The target is a DUF2441 domain-containing protein from the Rhizobium/Agrobacterium group.

Target sequence: MYYHVSSIEHAVGATIEPGNWGTTVRLFGPETAVKAVSHIEIILWEVALETARLALAPQRPSRLNCVFVFETVDMAFAFQRQYRPDARVFELEPTGEASTYRGDFALIAKADRKRPYADYMAEESKAYWTAPSAEQPEILYGGALRVVRQVLASDTPLVTPHHAAAG

Starting antibody Fv, numbered sequentially along each chain: VH: EVQLVESGGGLVQPGRSLRLSCAASGFTFSYYGMHWARQVPGKGLEWVSGIDDGSDYIEYADSVKGRFAMSRDNAKNSLYLEMNSLRTEDTALYYCAKQLKPYGMNLHSAMSVWGQGTTVTVSS VL: DIQMTQSPSSLSASVGDRVTITCRASQSIKIFLSWYQQKPGKAPKLLINSAKNRYSGVPPWFSGSGSGTDFTLTISSLQPEDFATYYCQQDFGPTDTFGQGTKVEIK

Predicted complex (target, then binder):
């Protein structure tokens, strides 16, 4: 089972095809207004990541043609709370054989933004495709998946100890 | 629960200045773009201005450009609109609004939560 | 600025009716269009973002369609609580712009 964070309503039994993020990235072109620094960063990251994939690991799924999934429900809700608070979490099952890649989202999320884009994005994009392990794993699933159910936070009544973190 | 509370409205004479505030709570304010919109009672909505999460991109409707200045203080979870050279046509209910999508998903998005508004009346 | 033209400016309908509201942009805005509902004395509420994506908690009888310049909000079976004014809004360009609104009234 895989877990997917999405703003889209998906019915039970629906098929999620790869490439939604790639379609979103491709909405930006010469006539599209830039309205935030994050617009520039998203475009630059995905160009750098796909360029590095083609050079270093062309057999691995493209971020522009995959479904982003997590291996556990806890990972999906952690991502949802931190980055996508308005999104839903779905439990998915594979529909067939597909290539997968366990990417490290921390290389993107924790990059040293005090450096020029041309430097840190190029370096971290190469590391994304070659690193032996992942601090904050995301699964690039290179095929279609079927929606089993929407998972609600109330459906996973885990009693997890709260860590008292200073500040 | 996401809440936006506008304040600072009132009655002012044409040519004077007024400063609106919007206090935000229930979400990580520094992750989201914010907007001002206005509405003359019984009339349609008009977008006034927008600001990104880091104050790097600020844009204004043509009708207010050069007269209004939008800003935010992420440490205080607060949004501001400084309105200068006020005109009678600036009379409206002013809303602040939060963008739907946070950092990393800020690919142009709707205004998902609106405050209740604060009234500005410009009259001699 | 990108101009948004809504049609009609008002309509009368009965509970259970299918209602269609259109919005036309002065240039392509791809899918960067949202729909809002506003009742008298209340702040607007988001219904649809990205042309077709229903916002959380919005009833399933609301749907959005279109891309480019022509967009449609459909209320498949009008409910008593759906009598309101509806606005489209583009966020493709540097400035945002609203349509002029469509008032949906009881017939």
């Amino acid at each position: 089972m895989y877990y997917h964070v999405s703003s889209i309503e998906h019915a039970v039994g629906a098929t999620i095809e790869p490439g939604n993020w790639g379609t979103t990235v491709r909405l930006f072109g010469p006539e599209t207004a830039v309205k935030a620094v994050s617009h520039i960063e998203i475009i630059l990251w995905e160009v750098a990541l796909e360029t590095a994939r083609l050079a270093l690991a062309p057999q691995r799924p493209s971020r522009l043609n995959c479904v982003f999934v997590f291996e556990t429900v806890d990972m999906a809700f952690a991502f949802q709370r931190q980055y996508r608070p308005d999104a839903r979490v779905f439990e998915l099952e594979p529909t067939g054989e597909a290539s997968t890649y366990r990417g490290d989202f921390a290389l993107i999320a924790k990059a040293d933004r005090k450096r020029p884009y041309a430097d840190y994005m190029a370096e971290e994009s190469k590391a994304y495709w070659t690193a032996p392990s992942a601090e904050q794993p995301e699964i690039l699933y290179g095929g279609a998946l079927r929606v089993v159910r929407q998972v609600l936070a109330s459906d996973t009544p885990l009693v997890t100890p709260h860590h008292a973190a200073a500040g | 629960e996401v809440q936006l509370v506008e304040s600072g409205g009132g009655l002012v004479q044409p040519g004077r200045s007024l400063r609106l505030s919007c206090a935000a709570s229930g979400f990580t304010f520094s992750y989201y773009g914010m907007h001002w919109a206005r509405q003359v009672p019984g009339k349609g909505l008009e977008w006034v201005s927008g600001i990104d999460d880091g104050s790097d991109y600020i844009e204004y409707a043509d009708s207010v450009k050069g007269r209004f200045a939008m800003s935010r203080d992420n440490a205080k979870n607060s949004l501001y609109l400084e309105m200068n050279s006020l005109r009678t046509e600036d009379t409206a209910l002013y809303y602040c609004a939060k963008q739907l999508k946070p950092y990393g998903m800020n690919l142009h998005s709707a205004m998902s939560v609106w405050g209740q508004g604060t009234t500005v009346t410009v009259s001699s | 600025d990108i101009q948004m033209t809504q049609s009609p400016s008002s309509l009368s309908a009965s509970v259970g009716d299918r209602v269609t509201i259109t919005c036309r942009a002065s240039q392509s805005i791809k899918i960067f269009l949202s729909w809002y509902q506003q009742k008298p004395g209340k702040a607007p509420k988001l219904l649809i973002n990205s042309a077709k994506n229903r916002y959380s908690g919005v009833p399933p009888w609301f749907s959005g369609s279109g891309s480019g310049t022509d967009f449609t909000l459909t209320i498949s079976s009008l409910q008593p609580e759906d009598f309101a004014t509806y606005y489209c809004q583009q966020d493709f360009g540097p400035t945002d712009t609203f349509g002029q609104g469509t008032k949906v009234e009881i017939k």

All structures and binding effects described here are computed rather than measured.

The first variant carries heavy-chain L100F/H108Y, both in CDR-H3. Leu100 rests on target Asp86, while His108 sits among target Phe28, Ala33, Lys35 and His39 and hydrogen-bonds to the Ala33 backbone. The variant ranks about level with the starting design, which remains the baseline. Phe100 keeps the Asp86 contact, but Tyr108 only grazes target Thr24 and Leu27. Gains elsewhere, such as heavy-chain Tyr103 meeting target Trp21, may offset the loss.

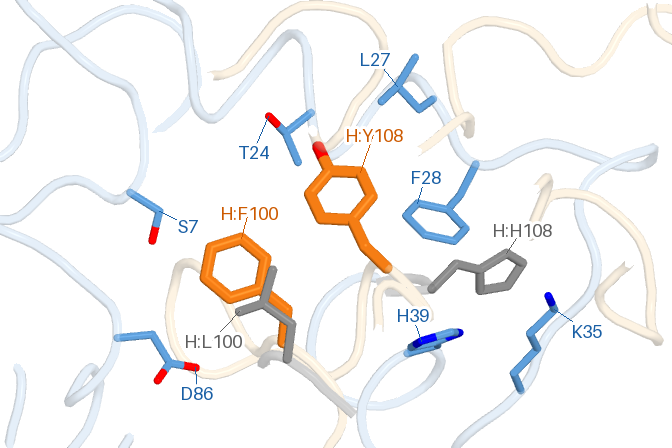
Heavy-chain L100F/H108Y near target Phe28, His39 and Asp86, with old side chains gray, new ones orange and target residues blue. Throughout, dashed lines are the polar contacts of just the one model drawn; the discussion ignores those that don't recur across predictions.

Heavy-chain G104Y/M105Q alters the middle of the same loop, where Gly104 skims target Ser38 and Ile42 and Met105 lies against target Trp21 and Arg84. The pair is predicted to strengthen binding and becomes the baseline. Tyr104 packs against target Tyr83 and hydrogen-bonds to its backbone, while Gln105 retains Arg84. An aromatic ring probably uses surface that glycine cannot reach, although neither change is tested alone.

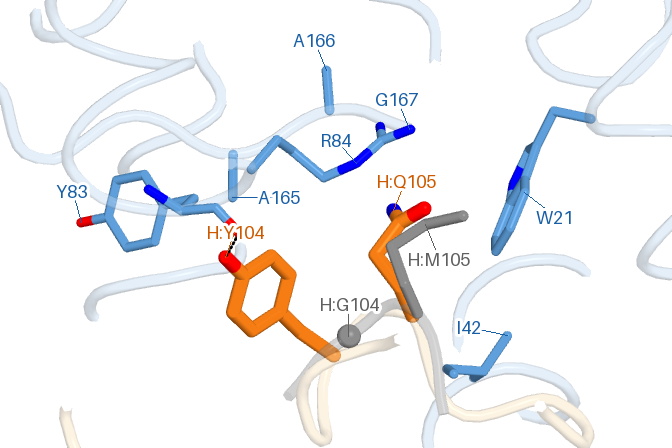
Heavy-chain G104Y/M105Q with target Trp21, Ile42, Tyr83 and Arg84.

Light-chain P94W replaces a CDR-L3 proline that touches target Ala33. This variant ranks far lower and is dropped. The tryptophan spreads over target Ala33, Val34 and Lys35, and heavy-chain Tyr57 loses its contact with Val34. The bulky ring may crowd a segment that is already well held, or the loop may need proline's rigidity.

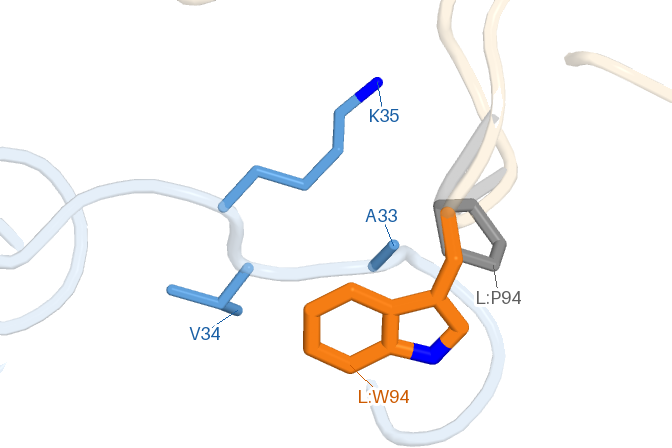
Light-chain P94W beside target Ala33, Val34 and Lys35.

In light-chain F32L/S56F, the original Phe32 contacts target Leu27 and Thr32, and Ser56 lies at the fringe of target Asp86 and Arg88. Expected affinity is essentially unchanged, so the baseline stands. Phe56 reaches target Ser7, Ile8, Glu9 and Arg88, but Leu32 keeps only Leu27, and light-chain Arg54 loses its salt bridge to Glu9. Gains and losses appear to cancel.

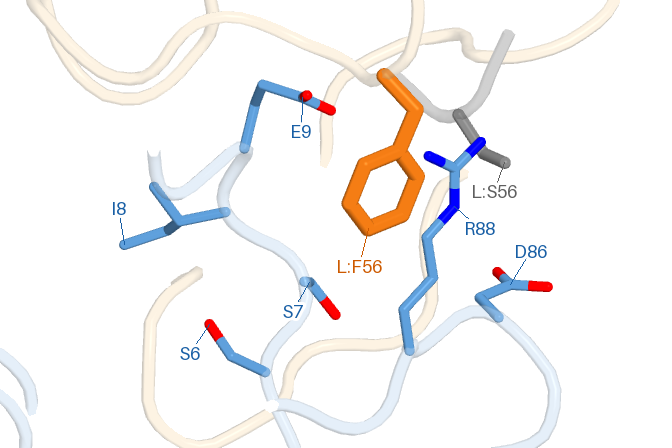
Light-chain S56F among target Ser7, Ile8, Glu9, Asp86 and Arg88.

The next variant combines heavy-chain L100N/L107G with light-chain S56R. Leu100 and, more faintly, Ser56 touch target Asp86, while Leu107 nestles among target Trp21, Thr24, Val25, Phe28, His39 and Ile42. The combination is predicted to weaken binding and is set aside. Arg56 meets Asp86 as Asn100 draws back from it, and Gly107 makes no lasting contact. Emptying a largely hydrophobic pocket is the likeliest cost, though the three changes cannot be separated.

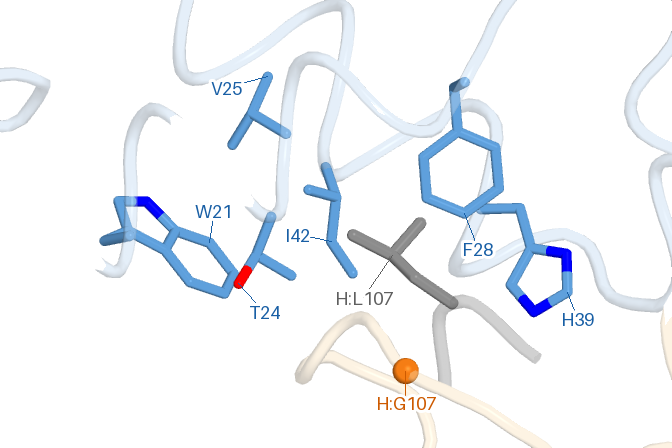
Heavy-chain L107G with target Trp21, Thr24, Val25, Phe28, His39 and Ile42.

Heavy-chain D56M comes with light-chain K30I. Asp56 lies against target Val37, and Lys30 touches target Leu27 and hydrogen-bonds to its backbone. Together the changes are expected to reduce affinity sharply, and neither is kept. The antibody shifts, placing Met56 on target Arg113 and Ile30 on target Leu27 and Thr32. Isoleucine cannot supply lysine's hydrogen bond, and heavy-chain Asp52 and Tyr57 lose contacts along target Val34 to Val37, which plausibly adds to the penalty.

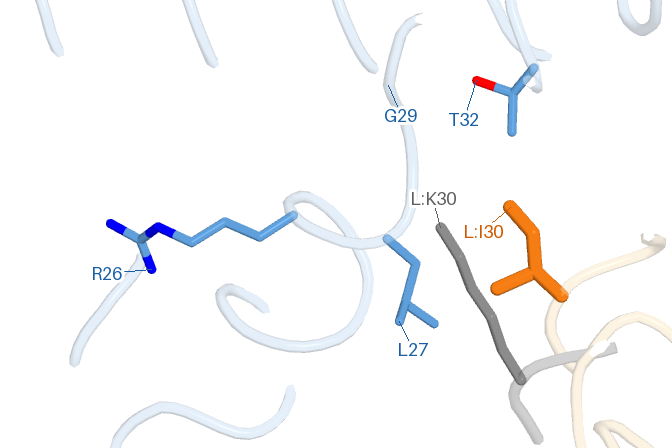
Light-chain K30I near target Arg26, Leu27, Gly29 and Thr32.

Light-chain Y55D/P94E introduces two acids. Tyr55 packs against and hydrogen-bonds to target Asp86, and Pro94 sits on target Ala33. The result ranks far below the baseline, which is retained. Asp55 only brushes target Arg88, and Glu94 scarcely reaches target Ala33 and Lys35. Either lost contact could matter, and an acid near Asp86 may also be repelled.

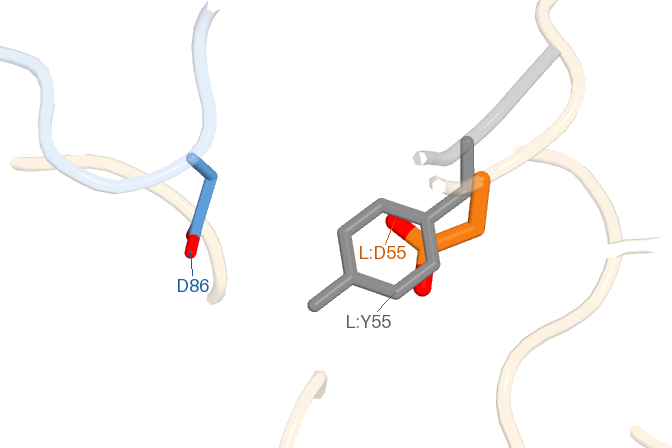
Light-chain Y55D and target Asp86.

Heavy-chain Y32F/L100E/K101A spans CDR-H1 and CDR-H3. Tyr32 lightly touches target Tyr83 and Pro85, Leu100 rests on target Asp86, and Lys101 has no stable partner on the target. This variant ranks higher and takes over as the baseline. In a shifted pose, Phe32 packs against Pro85, Glu100 hydrogen-bonds to target Ser7 and forms a salt bridge with target Arg84, and Ala101 also touches Arg84. Adding an acid and removing a base probably suits that arginine, and phenylalanine suits a nonpolar proline ring, but the credit belongs to the set.

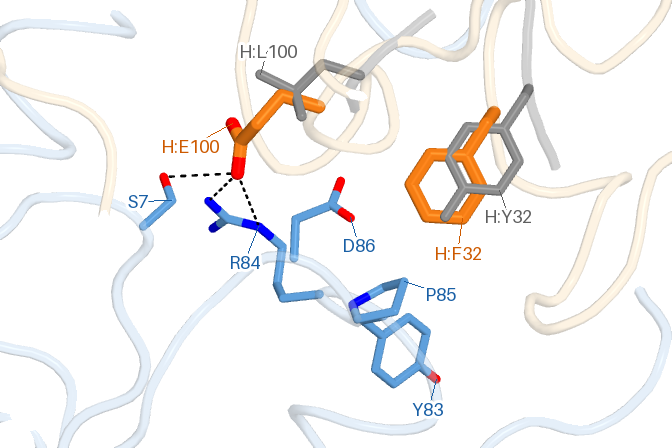
Heavy-chain Y32F/L100E with target Ser7, Tyr83, Arg84, Pro85 and Asp86.

Heavy-chain T28I/V113A is joined by light-chain R54Y. Thr28 and Val113 make marginal contact with target Gln82 and Asp86, respectively, while Arg54 lies against target Glu9, their backbones hydrogen-bonded. Predicted binding weakens, and the changes are discarded. Ile28 packs against Gln82, Ala113 loses touch with the target, and Tyr54 preserves both interactions with Glu9. These contacts do not clearly explain the decline.

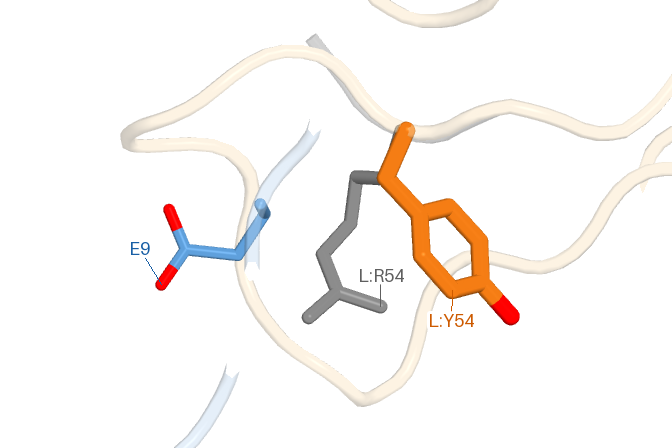
Light-chain R54Y beside target Glu9.

Heavy-chain D52L/Y103S changes two neighbors of target Ala36, with Tyr103 also covering target Lys35 and His39. A large drop in affinity is expected, so the baseline stays. Leu52 still touches Ala36, but Ser103 only skims target Ser38 and Ile42, and heavy-chain Asp56 and Tyr57 lose target Val37 and Val34, respectively. Removing the ring, the carboxylate or both seems to loosen the hold on this segment.

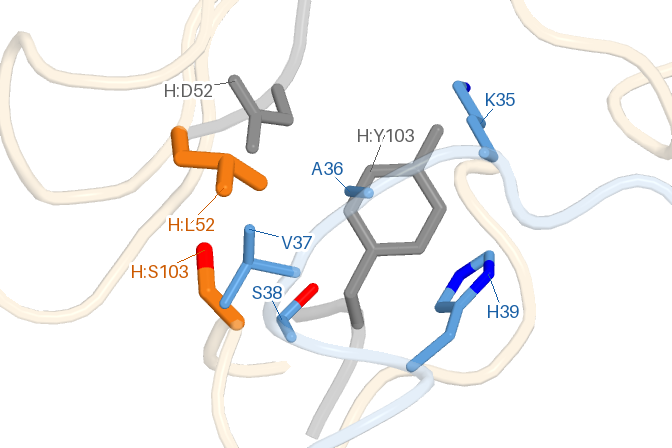
Heavy-chain D52L/Y103S along target Lys35 to His39.

Heavy-chain V113P changes a residue at the base of CDR-H3 that hardly reaches target Asp86. It ranks lower and is not carried forward. Proline is just as peripheral, but heavy-chain Phe32 and Glu100 lose their packing against target Pro85 and Ser7, respectively. Valine may support the surrounding loops, which would also fit the earlier variant containing V113A.

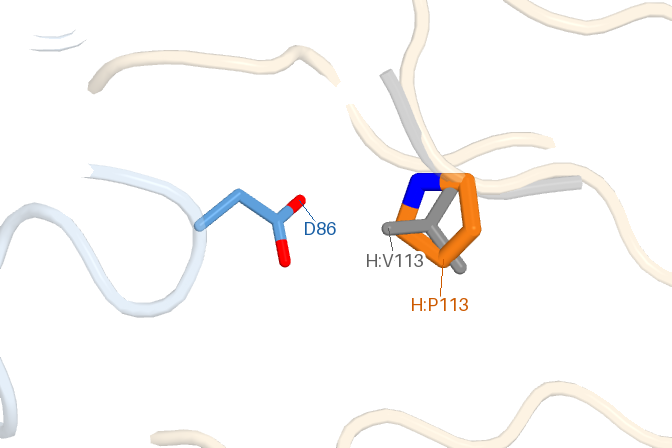
Heavy-chain V113P near target Asp86.

Light-chain F92H exchanges a ring that leans on target Glu31. Predicted binding stays about the same, as does the baseline. His92 keeps that contact and adds hydrogen bonds to target Thr32 and, backbone to backbone, target Ala33. The new bonds may do little more than repay the cost of removing water from polar groups.

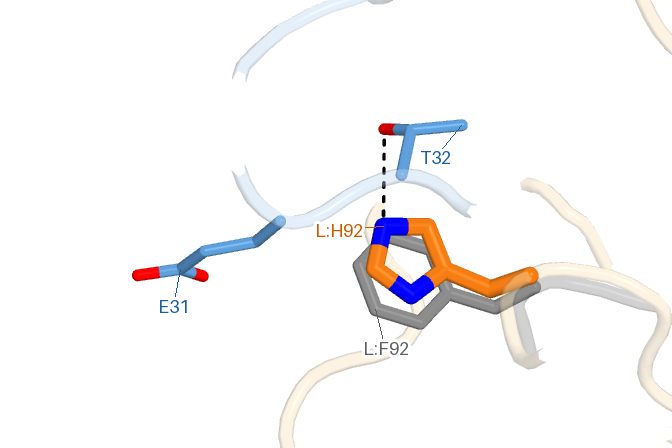
Light-chain F92H with target Glu31 and Thr32.

Heavy-chain S109D replaces a serine just within reach of target Lys35. The change is expected to enhance affinity and enters the baseline. Asp109 forms a salt bridge with Lys35, and a second appears between heavy-chain Asp53 and target Arg113. Because the change is made alone, the gain can be assigned to it, most likely through charge pairing, although nearby contacts also rearrange.

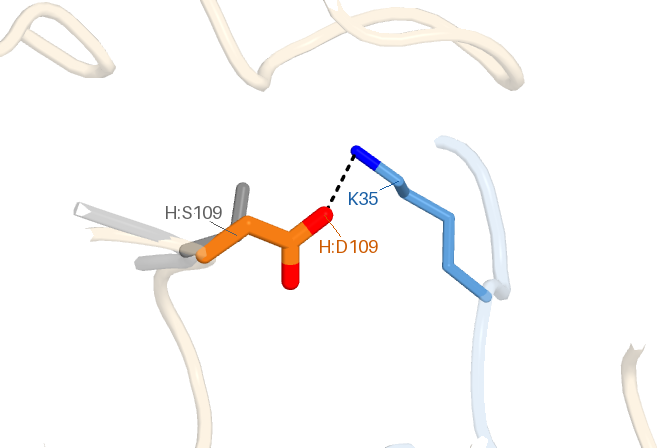
Heavy-chain S109D beside target Lys35.

Heavy-chain F32W enlarges the ring that sits on target Pro85. The variant ranks lower, so phenylalanine stays. Trp32 touches target Tyr83 as well as Pro85, but heavy-chain Tyr31 and Val2 lose their respective contacts with those residues, and the bridge from heavy-chain Asp53 to target Arg113 disappears. The larger ring seems to gain surface at its neighbors' expense.

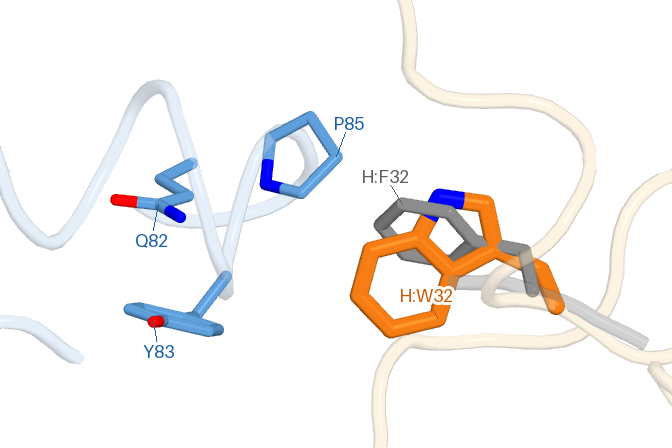
Heavy-chain F32W near target Gln82, Tyr83 and Pro85.

Heavy-chain D53K reverses the charge of the residue paired with target Arg113. It is predicted to weaken binding and is not adopted. Lys53 makes only glancing contact with target Glu41, and heavy-chain Tyr103 and Gln105 lose their packing against target Arg113 and Trp21, respectively. The missing salt bridge is the simplest explanation.

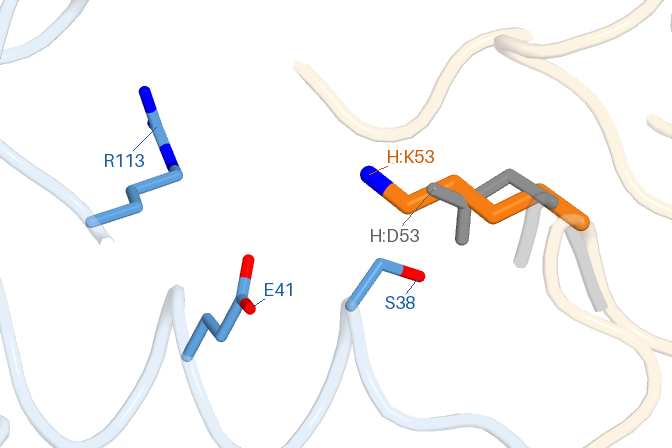
Heavy-chain D53K with target Ser38, Glu41 and Arg113.

The best design overall carries heavy-chain Y32F/L100E/K101A/G104Y/M105Q/S109D and the original light chain. It ranks far higher than the starting design, and its interface is modelled with confidence.

Final sequence: VH: EVQLVESGGGLVQPGRSLRLSCAASGFTFSYFGMHWARQVPGKGLEWVSGIDDGSDYIEYADSVKGRFAMSRDNAKNSLYLEMNSLRTEDTALYYCAKQEAPYYQNLHDAMSVWGQGTTVTVSS VL: DIQMTQSPSSLSASVGDRVTITCRASQSIKIFLSWYQQKPGKAPKLLINSAKNRYSGVPPWFSGSGSGTDFTLTISSLQPEDFATYYCQQDFGPTDTFGQGTKVEIK

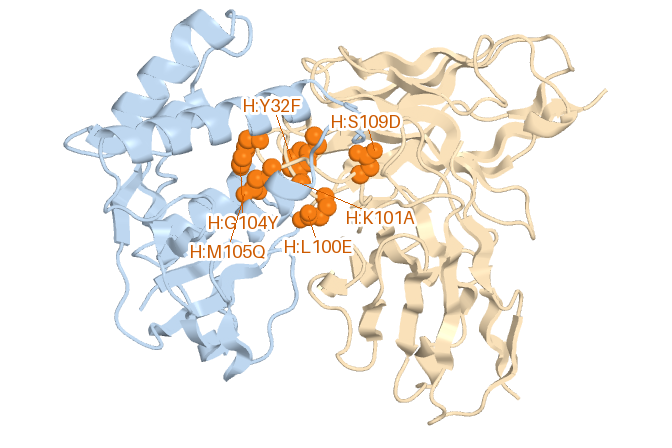
The final complex, with the target pale blue, the antibody pale orange and the side chains that differ from the start as orange spheres.

Against this target, the predictions favor acids placed opposite its basic residues: heavy-chain Asp109 and light-chain Asp96 at target Lys35, heavy-chain Glu100 at target Arg84, and heavy-chain Asp53 at target Arg113. Single changes support Asp109 and Asp53 most directly. The preference is local, since target Asp86 is instead met by heavy-chain Lys98 and Ser112 and light-chain Tyr55.

They also favor nonpolar and aromatic side chains sized to their sites. Heavy-chain Leu107 fills the pocket around target Trp21 and Phe28, heavy-chain Tyr104 lies against target Tyr83 and Phe105, and heavy-chain Phe32 covers target Pro85. The target segment from Ala33 to His39 is held by heavy-chain Asp52, Asp56, Tyr57 and Tyr103, light-chain Pro94 and several backbone hydrogen bonds, with light-chain Lys30 bonding to the target Leu27 backbone nearby.

The predictions argue against tryptophan at heavy-chain 32 or light-chain 94, lysine at heavy-chain 53 and proline at heavy-chain 113. With less certainty, because the changes come in groups, they discourage shrinking heavy-chain Tyr103 or Leu107, making light-chain Tyr55 acidic, and trading the CDR-H2 aspartates or light-chain Lys30 for hydrophobic residues. A side chain that touches more of the target offers little predicted benefit when it costs its neighbors their contacts.